User: The target is 6-carboxy-5,6,7,8-tetrahydropterin synthase.

Target sequence: MKNQNHKIPPSSPNPPIPSVELKLDFFLESARFLKFLPSTHPCAQLHGHSFKVILAFRGSIQPQIGWLEDYVVLEKKLRPILKQLDHQVLNEIPGLENPTTELICVWLYDKIKRKIKSLHQVTIRETHNTECSYPI

Starting nanobody, numbered sequentially along the chain: QVKLQESGGGLVQPGGSLRLSCASSVPLSSFKIVGWYRQAPGKQRELVAGIFNPTKAYYADSVKGRFTISRDDAKNTVFLQMNSLTTEDTAVYYCNAKLTSGYGGEFYWGQGTQVTVSS

Predicted starting complex, target first:
Amino acid sequence: MKNQNHKIPPSSPNPPIPSVELKLDFFLESARFLKFLPSTHPCAQLHGHSFKVILAFRGSIQPQIGWLEDYVVLEKKLRPILKQLDHQVLNEIPGLENPTTELICVWLYDKIKRKIKSLHQVTIRETHNTECSYPI
Amino acid sequence: QVKLQESGGGLVQPGGSLRLSCASSVPLSSFKIVGWYRQAPGKQRELVAGIFNPTKAYYADSVKGRFTISRDDAKNTVFLQMNSLTTEDTAVYYCNAKLTSGYGGEFYWGQGTQVTVSS
């Protein structure tokens, strides 16, 4: 039988639950043109890109279950949003009439964050040595 | 070396039709996208239509419902069927394409074919 008041100093607040980051990546094949560039600029032409989209989710590990998010539920919520971009001409999507990588990042973050509150960041890699992240 | 050659331009009355061809020296599967552009005198070149993966088509608002882009892989040719033509469709029409390599690379352009719509 333990005597808590005899030997134990006042306790600190409950220790924090561990926080983790879960990253998922997806590949999109999309077409676009950037209409505010001179017509001779390569990016003013309709062109295709392979985009790597990296989604970072943050939060506390759920007790008992031991994960941040159910991966099956995440994929179900993400699929309809990503399908709006995949194999599409991005310029036809409302809000992406001038679809720079930066604006695609913002658009994706806004759409996904509404459905998945644990979303922390969207990163888009357009080339092997360039990437754009939002928010920072 | 990739070469693109347009043909099928000419003089047509308003309301008429023309079919443009863009013949490729390589299989069309070598390209991710083939696009049709036009340039009227004193104006910048503008995108008219494009074909992507391999059946998704894009049309500029000014030509939607009147123009149809299509491809024939056996002939290595992309077509632009132009119906209900107006004088505002008068321009030199160009096709272009880029090889499917993901990073970098240049667009290949055809020489252009003149389309003139007049009474």
């Amino acid at each position: 039988m333990k005597n808590q008041n005899h030997k134990i100093p006042p306790s600190s607040p409950n220790p924090p639950i561990p926080s983790v980051e879960l990253k998922l990546d997806f590949f999109l094949e999309s077409a676009r043109f950037l209409k505010f560039l001179p017509s001779t600029h390569p990016c003013a032409q309709l062109h295709g890109h392979s985009f790597k989209v990296i989604l970072a989710f943050r939060g506390s590990i759920q007790p008992q279950i031991g994960w941040l998010e159910d991966y099956v539920v995440l994929e179900k919520k993400l699929r309809p949003i990503l399908k709006q971009l995949d194999h599409q001409v991005l310029n036809e999507i409302p809000g992406l009439e001038n679809p720079t990588t930066e604006l695609i990042c913002v658009w994706l973050y806004d759409k996904i964050k509404r459905k998945i509150k644990s979303l922390h960041q969207v990163t888009i890699r357009e080339t092997h040595n360039t990437e754009c992240s939002y928010p920072i | 070396q990739v070469k693109l050659q347009e043909s099928g331009g000419g003089l047509v009355q308003p309301g008429g039709s023309l079919r443009l061809s863009c013949a490729s020296s390589v299989p069309l599967s070598s390209f991710k996208i083939v696009g049709w552009y036009r340039q009227a005198p004193g104006k910048q070149r503008e995108l008219v239509a494009g074909i992507f993966n391999p059946t998704k088509a894009y049309y500029a608002d000014s030509v939607k419902g009147r123009f149809t882009i299509s491809r024939d892989d056996a002939k290595n040719t992309v077509f632009l069927q132009m119906n209900s033509l107006t004088t505002e469709d008068t321009a030199v029409y160009y096709c272009n394409a880029k090889l499917t390599s993901g990073y970098g690379g240049e667009f290949y352009w055809g020489q252009g074919t003149q389309v003139t719509v007049s009474s």

Reply: Every structure and outcome here is computed, and none comes from a binding measurement.

User: What does Y58R do to the binder?

Reply: It ranks far worse, so the start remains the running best. Y58, in CDR2, lies against target F33, V89 and E92, whereas the arginine variant cannot be placed reliably. Arginine could in principle pair with E92, but it probably replaces the ring poorly against the two hydrophobic residues.

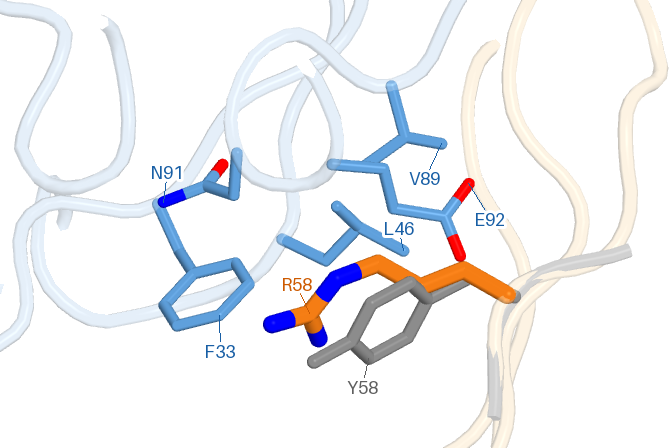
Y58R laid onto the earlier pose near target F33, V89 and E92, with the old side chain gray, the new one orange and target residues blue. Dashes in these pictures mark polar contacts in a single prediction; only those that persist from model to model count as bonds in the text.

User: What about K98N, in CDR3?

Reply: This is a predicted gain and becomes the running best. K98 has no consistent partner, while N98 brushes target H47 and G48, although binder Y37 loses touch with target Q45. A shorter, neutral side chain may fit here more easily, but such light contacts explain little.

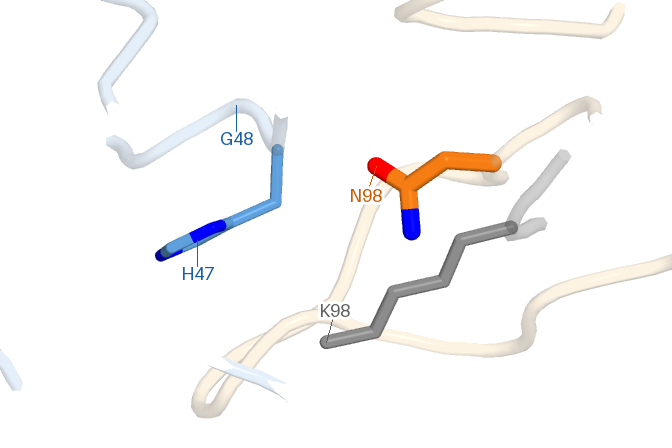
K98N beside target H47 and G48.

User: And F52K with S101G?

Reply: The candidate is expected to be a much weaker binder and is dropped. In CDR2, F52 covers target E29, S30, A31, H87 and Q88, while S101 in CDR3 only grazes target G48. The variant's position is uncertain. Losing the broad ring is the likelier cause, though neither edit is isolated.

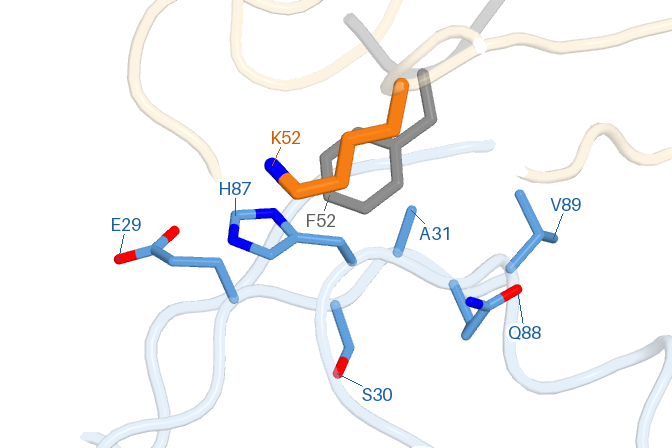
F52K among target E29, S30, A31, H87 and Q88.

User: How do I33L, S101N and Y103F fare together?

Reply: They bring a large predicted loss and are discarded. In CDR1, L33 keeps the isoleucine's contacts with target L46 and H47. N101 gains hydrogen bonds to the backbone of target S50 and E126, while CDR3 residue 103 shifts from target E126 to C43. Binder Q44 also leaves target S39. The cause is unclear, but new hydrogen bonds evidently do not guarantee a better ranking.

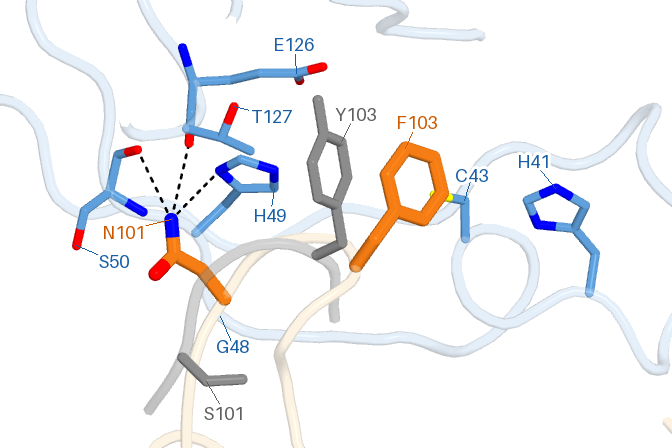
Y103F and S101N near target C43, H49, S50 and E126.

User: What happens with T100D?

Reply: It ranks about the same and is not kept. T100, in CDR3, makes no lasting contact, and D100 only skims target G48, so the added charge seems to have little to act on.

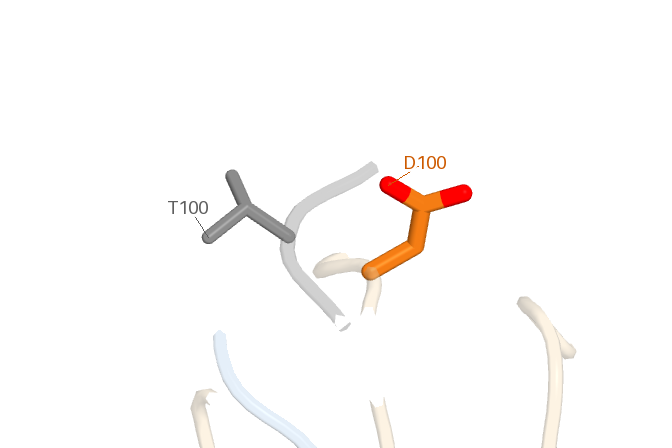
T100D, with no target residue close enough to be drawn.

User: And F107H, further along CDR3?

Reply: No real change is predicted, so the running best stands. F107 rests against target P42, Q45 and H47, and the smaller histidine keeps only Q45. Meanwhile, binder Y37 regains target Q45 and N98 hydrogen-bonds to the backbone of target G48, which may offset the lost contacts.

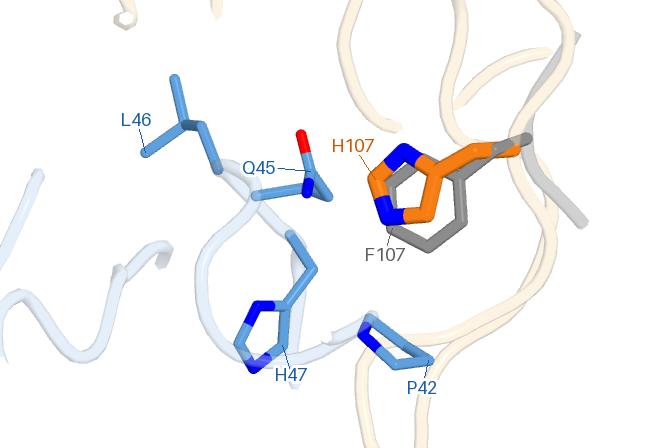
F107H near target P42, Q45 and H47.

User: What does G102S do?

Reply: The ranking is essentially unchanged, and glycine stays. G102 just reaches target H49, while serine finds no regular partner, so this part of CDR3 appears to contribute little in this design.

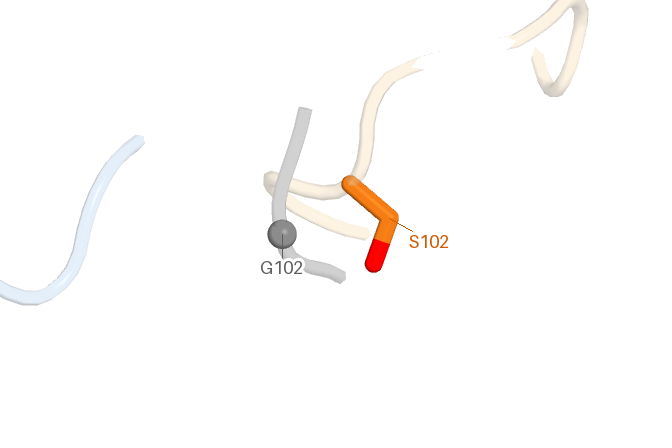
G102S, with no target residue near enough to show.

User: How about I33Y with Y103N?

Reply: That pair ranks far worse and is set aside. I33 sits against target L46 and H47, and Y103 against target E126, but the variant has no dependable binding arrangement. Tyrosine may crowd position 33, or the ring at 103 may be missed; this candidate cannot separate the two.

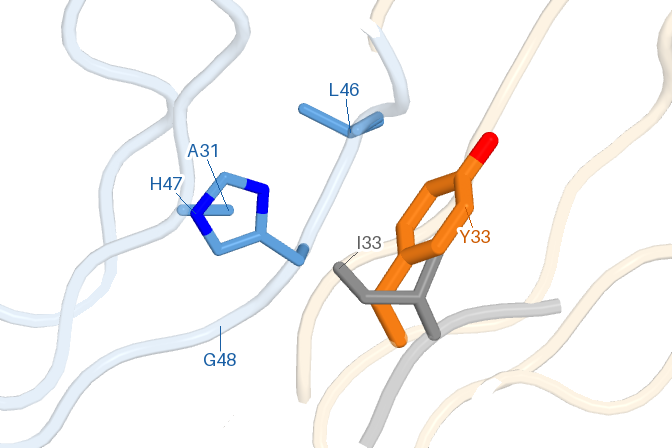
I33Y near target A31, L46, H47 and G48.

User: What comes of F52R, K56R and F107K?

Reply: A much weaker binder is expected, so none is carried forward. The edits remove the rings facing the target's E29 to A31 strand and its P42, Q45 and H47. They also replace K56, the CDR2 lysine that touches target V89 and forms a salt bridge with E92. No trustworthy pose emerges. Flexible, charged side chains probably cover these surfaces poorly, though the blame cannot be divided.

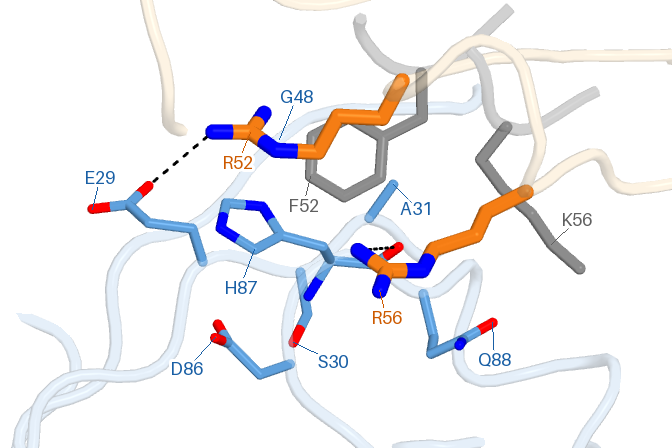
F52R and K56R near target E29, A31, D86, H87 and Q88.

User: What about G105P together with F107H?

Reply: This candidate ranks better and becomes the running best. G105 has no stable contact, but proline nestles against target P42, C43 and H47. H107 gives up H47, keeps P42 and Q45, and hydrogen-bonds to Q45 and the P42 backbone. Binder K32 and N98 add hydrogen bonds to target S50 and the G48 backbone, respectively. Since F107H alone is neutral, the proline makes the difference, perhaps by adding nonpolar surface and stiffening CDR3 so that the histidine sits well.

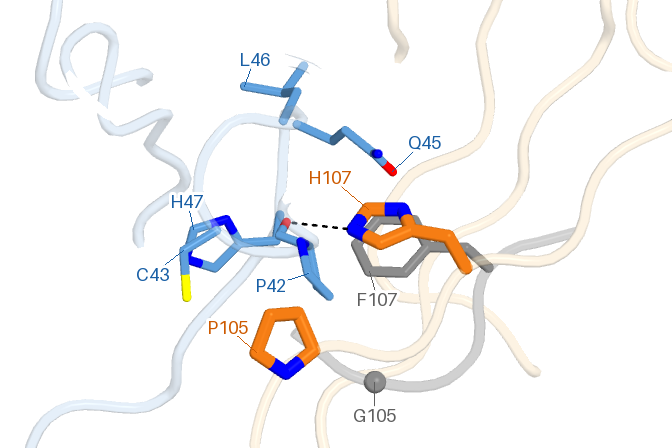
G105P and F107H beside target P42, C43, Q45 and H47.

User: What does F52Y do?

Reply: It is a predicted loss, and phenylalanine stays. Tyrosine holds on to target A31 and H87 but loses E29, S30 and Q88. The extra hydroxyl probably shifts the ring, suggesting that this site needs a close fit as well as an aromatic side chain.

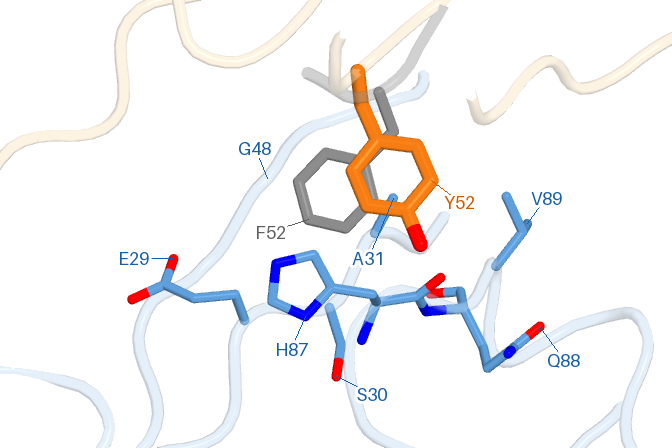
F52Y among target E29, S30, A31, H87 and Q88.

User: And G50S with P54F, both in CDR2?

Reply: They rank far worse and are dropped. Binder residue 50 brushes target L46 either way, while F54 loses the proline's light touch on target H87. Elsewhere, binder K32, L47 and K56 lose contact with target G48, F33 and V89, respectively. Glycine and proline often set backbone shape, so replacing them may disturb how the binder sits.

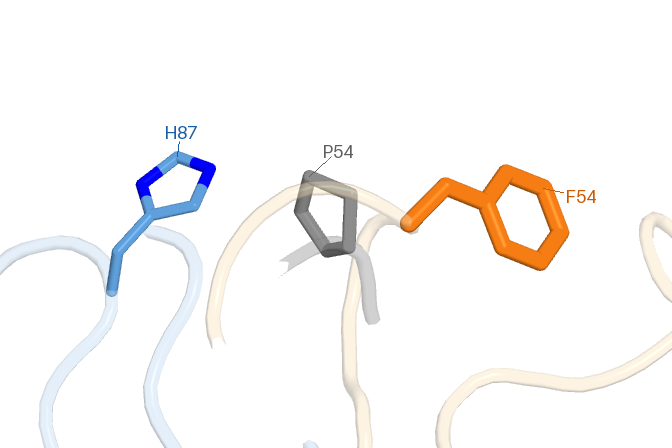
P54F near target H87.

User: How do K56E, Y58F and T100G fare?

Reply: The candidate is expected to be a weaker binder and is not kept. E56 trades target V89 and the E92 salt bridge for contact with H87. F58 keeps target V89 but swaps F33 and E92 for L46. G100 loses the hydrogen bond to the target G48 backbone and the contact with H49 that T100 now makes. Binder I33 and Y37 also lose their contacts with target L46. Charge reversal near E92 is one plausible cause among several.

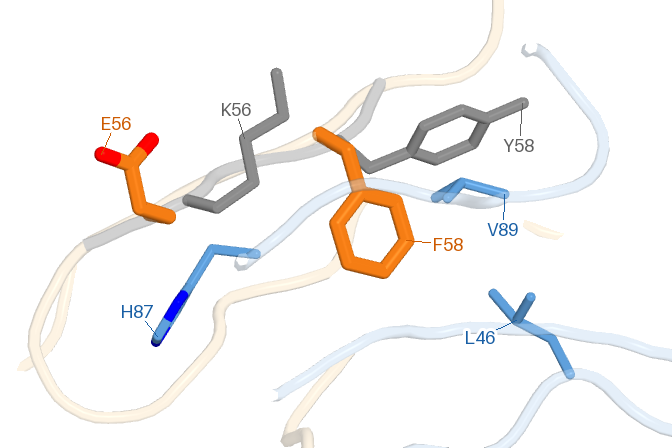
Y58F and K56E near target L46, H87 and V89, with the old binder laid onto the new pose.

User: What about Y58R, N98K and H107V?

Reply: The predicted loss is large, and the running best stands. The edits remove the tyrosine against target F33, V89 and E92, along with the side chains that hydrogen-bond to target G48, P42 and Q45. The resulting complex cannot be modelled with confidence. Y58R alone is very damaging in the starting design, so it may be enough here too.

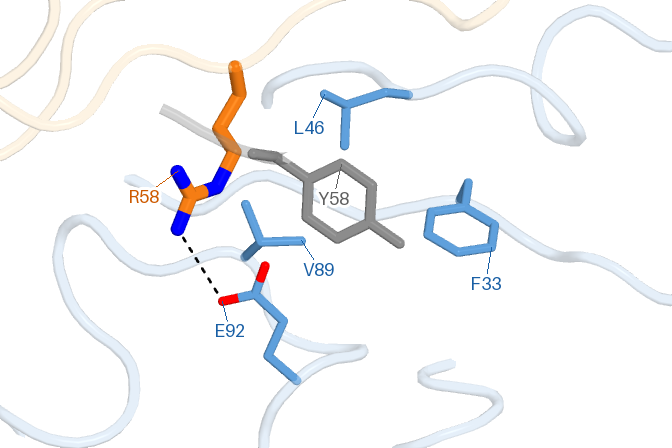
Y58R near target F33, L46, V89 and E92.

User: And I33T with N53T?

Reply: This pair is expected to give a stronger binder and becomes the running best. T33 keeps the contacts with target L46 and H47 and adds a hydrogen bond to the L46 backbone. Threonine is branched like isoleucine but carries a hydroxyl, which suits a site offering both nonpolar surface and polar backbone. CDR2 residue 53 only grazes target H87 before and after, while binder K32 and H107 lose their hydrogen bonds to target S50 and Q45. T33 is the likelier contributor, though it is not isolated.

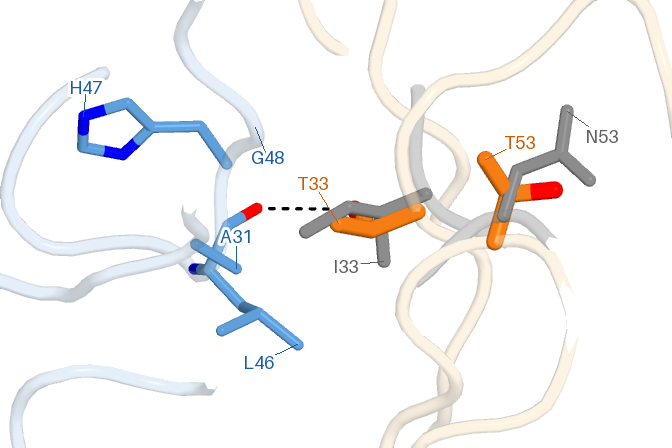
I33T and N53T, with target A31, L46, H47 and G48.

User: What do L99V, T100D and S101T do in CDR3?

Reply: They rank better, and all are carried into the running best. Residue 99 stays clear of the target. D100 exchanges the threonine's hydrogen bond to the target G48 backbone for light contact with G48, H49 and S50. T101 newly brushes target H128, and binder Y103 gains contact with target N129. The loop may settle more favorably, but these contacts do not clearly explain the gain, and T100D alone is neutral in an earlier design.

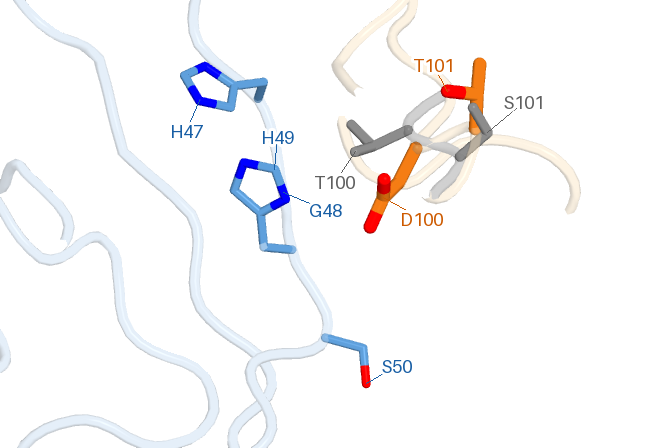
T100D and S101T near target H47, G48, H49 and S50.

User: What happens with G102H?

Reply: It ranks level with the running best and is not adopted. G102 now forms a backbone-to-backbone hydrogen bond with target H128, whereas histidine only skims target T127. Binder Y103 loses target H128 and N129, but D100 gains a hydrogen bond to target H49, so the changes may cancel.

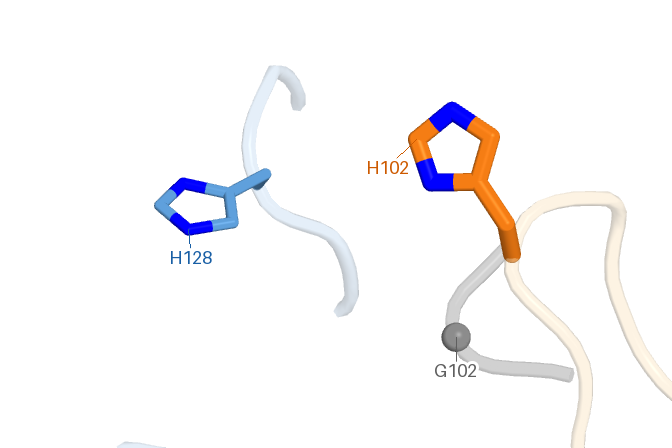
G102H near target H128.

User: Which design is best overall, and what does this target want?

Reply: The best carries I33T, N53T, K98N, L99V, T100D, S101T, G105P and F107H. It ranks far better than the start, with a confidently predicted interface.

Final sequence: QVKLQESGGGLVQPGGSLRLSCASSVPLSSFKTVGWYRQAPGKQRELVAGIFTPTKAYYADSVKGRFTISRDDAKNTVFLQMNSLTTEDTAVYYCNANVDTGYGPEHYWGQGTQVTVSS

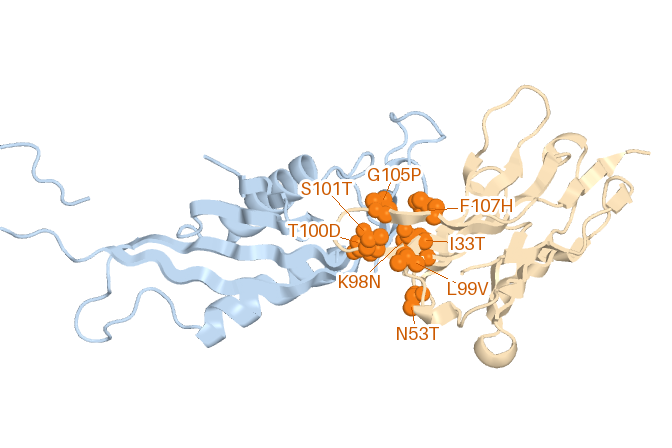
The final complex, with the target pale blue, the binder pale orange and side chains that differ from the start as orange spheres.

The predictions favor aromatic rings in CDR2: binder F52 over target E29 to A31 and H87, and binder Y58 over target F33, V89 and E92. Nearby, K56 supplies a positive partner for target E92, as K32 does for target E29.

Along the target's P42 to G48 stretch, they favor compact side chains that fit closely or hydrogen-bond to the backbone. Binder T33 bonds to L46, N98 to G48 and H107 to P42, while P105 rests against P42, C43 and H47. Framework residues Y37, L47 and W109 support this by covering target F33, Q45 and L46. Binder positions 100 and 102 appear more tolerant.

The clearest edits to avoid are arginine at binder position 58 and even the small step to tyrosine at 52. On weaker evidence from combined edits, the predictions also disfavor positive charge at 52, a larger side chain at 33, charge reversal at 56, and replacing G50 and P54 together.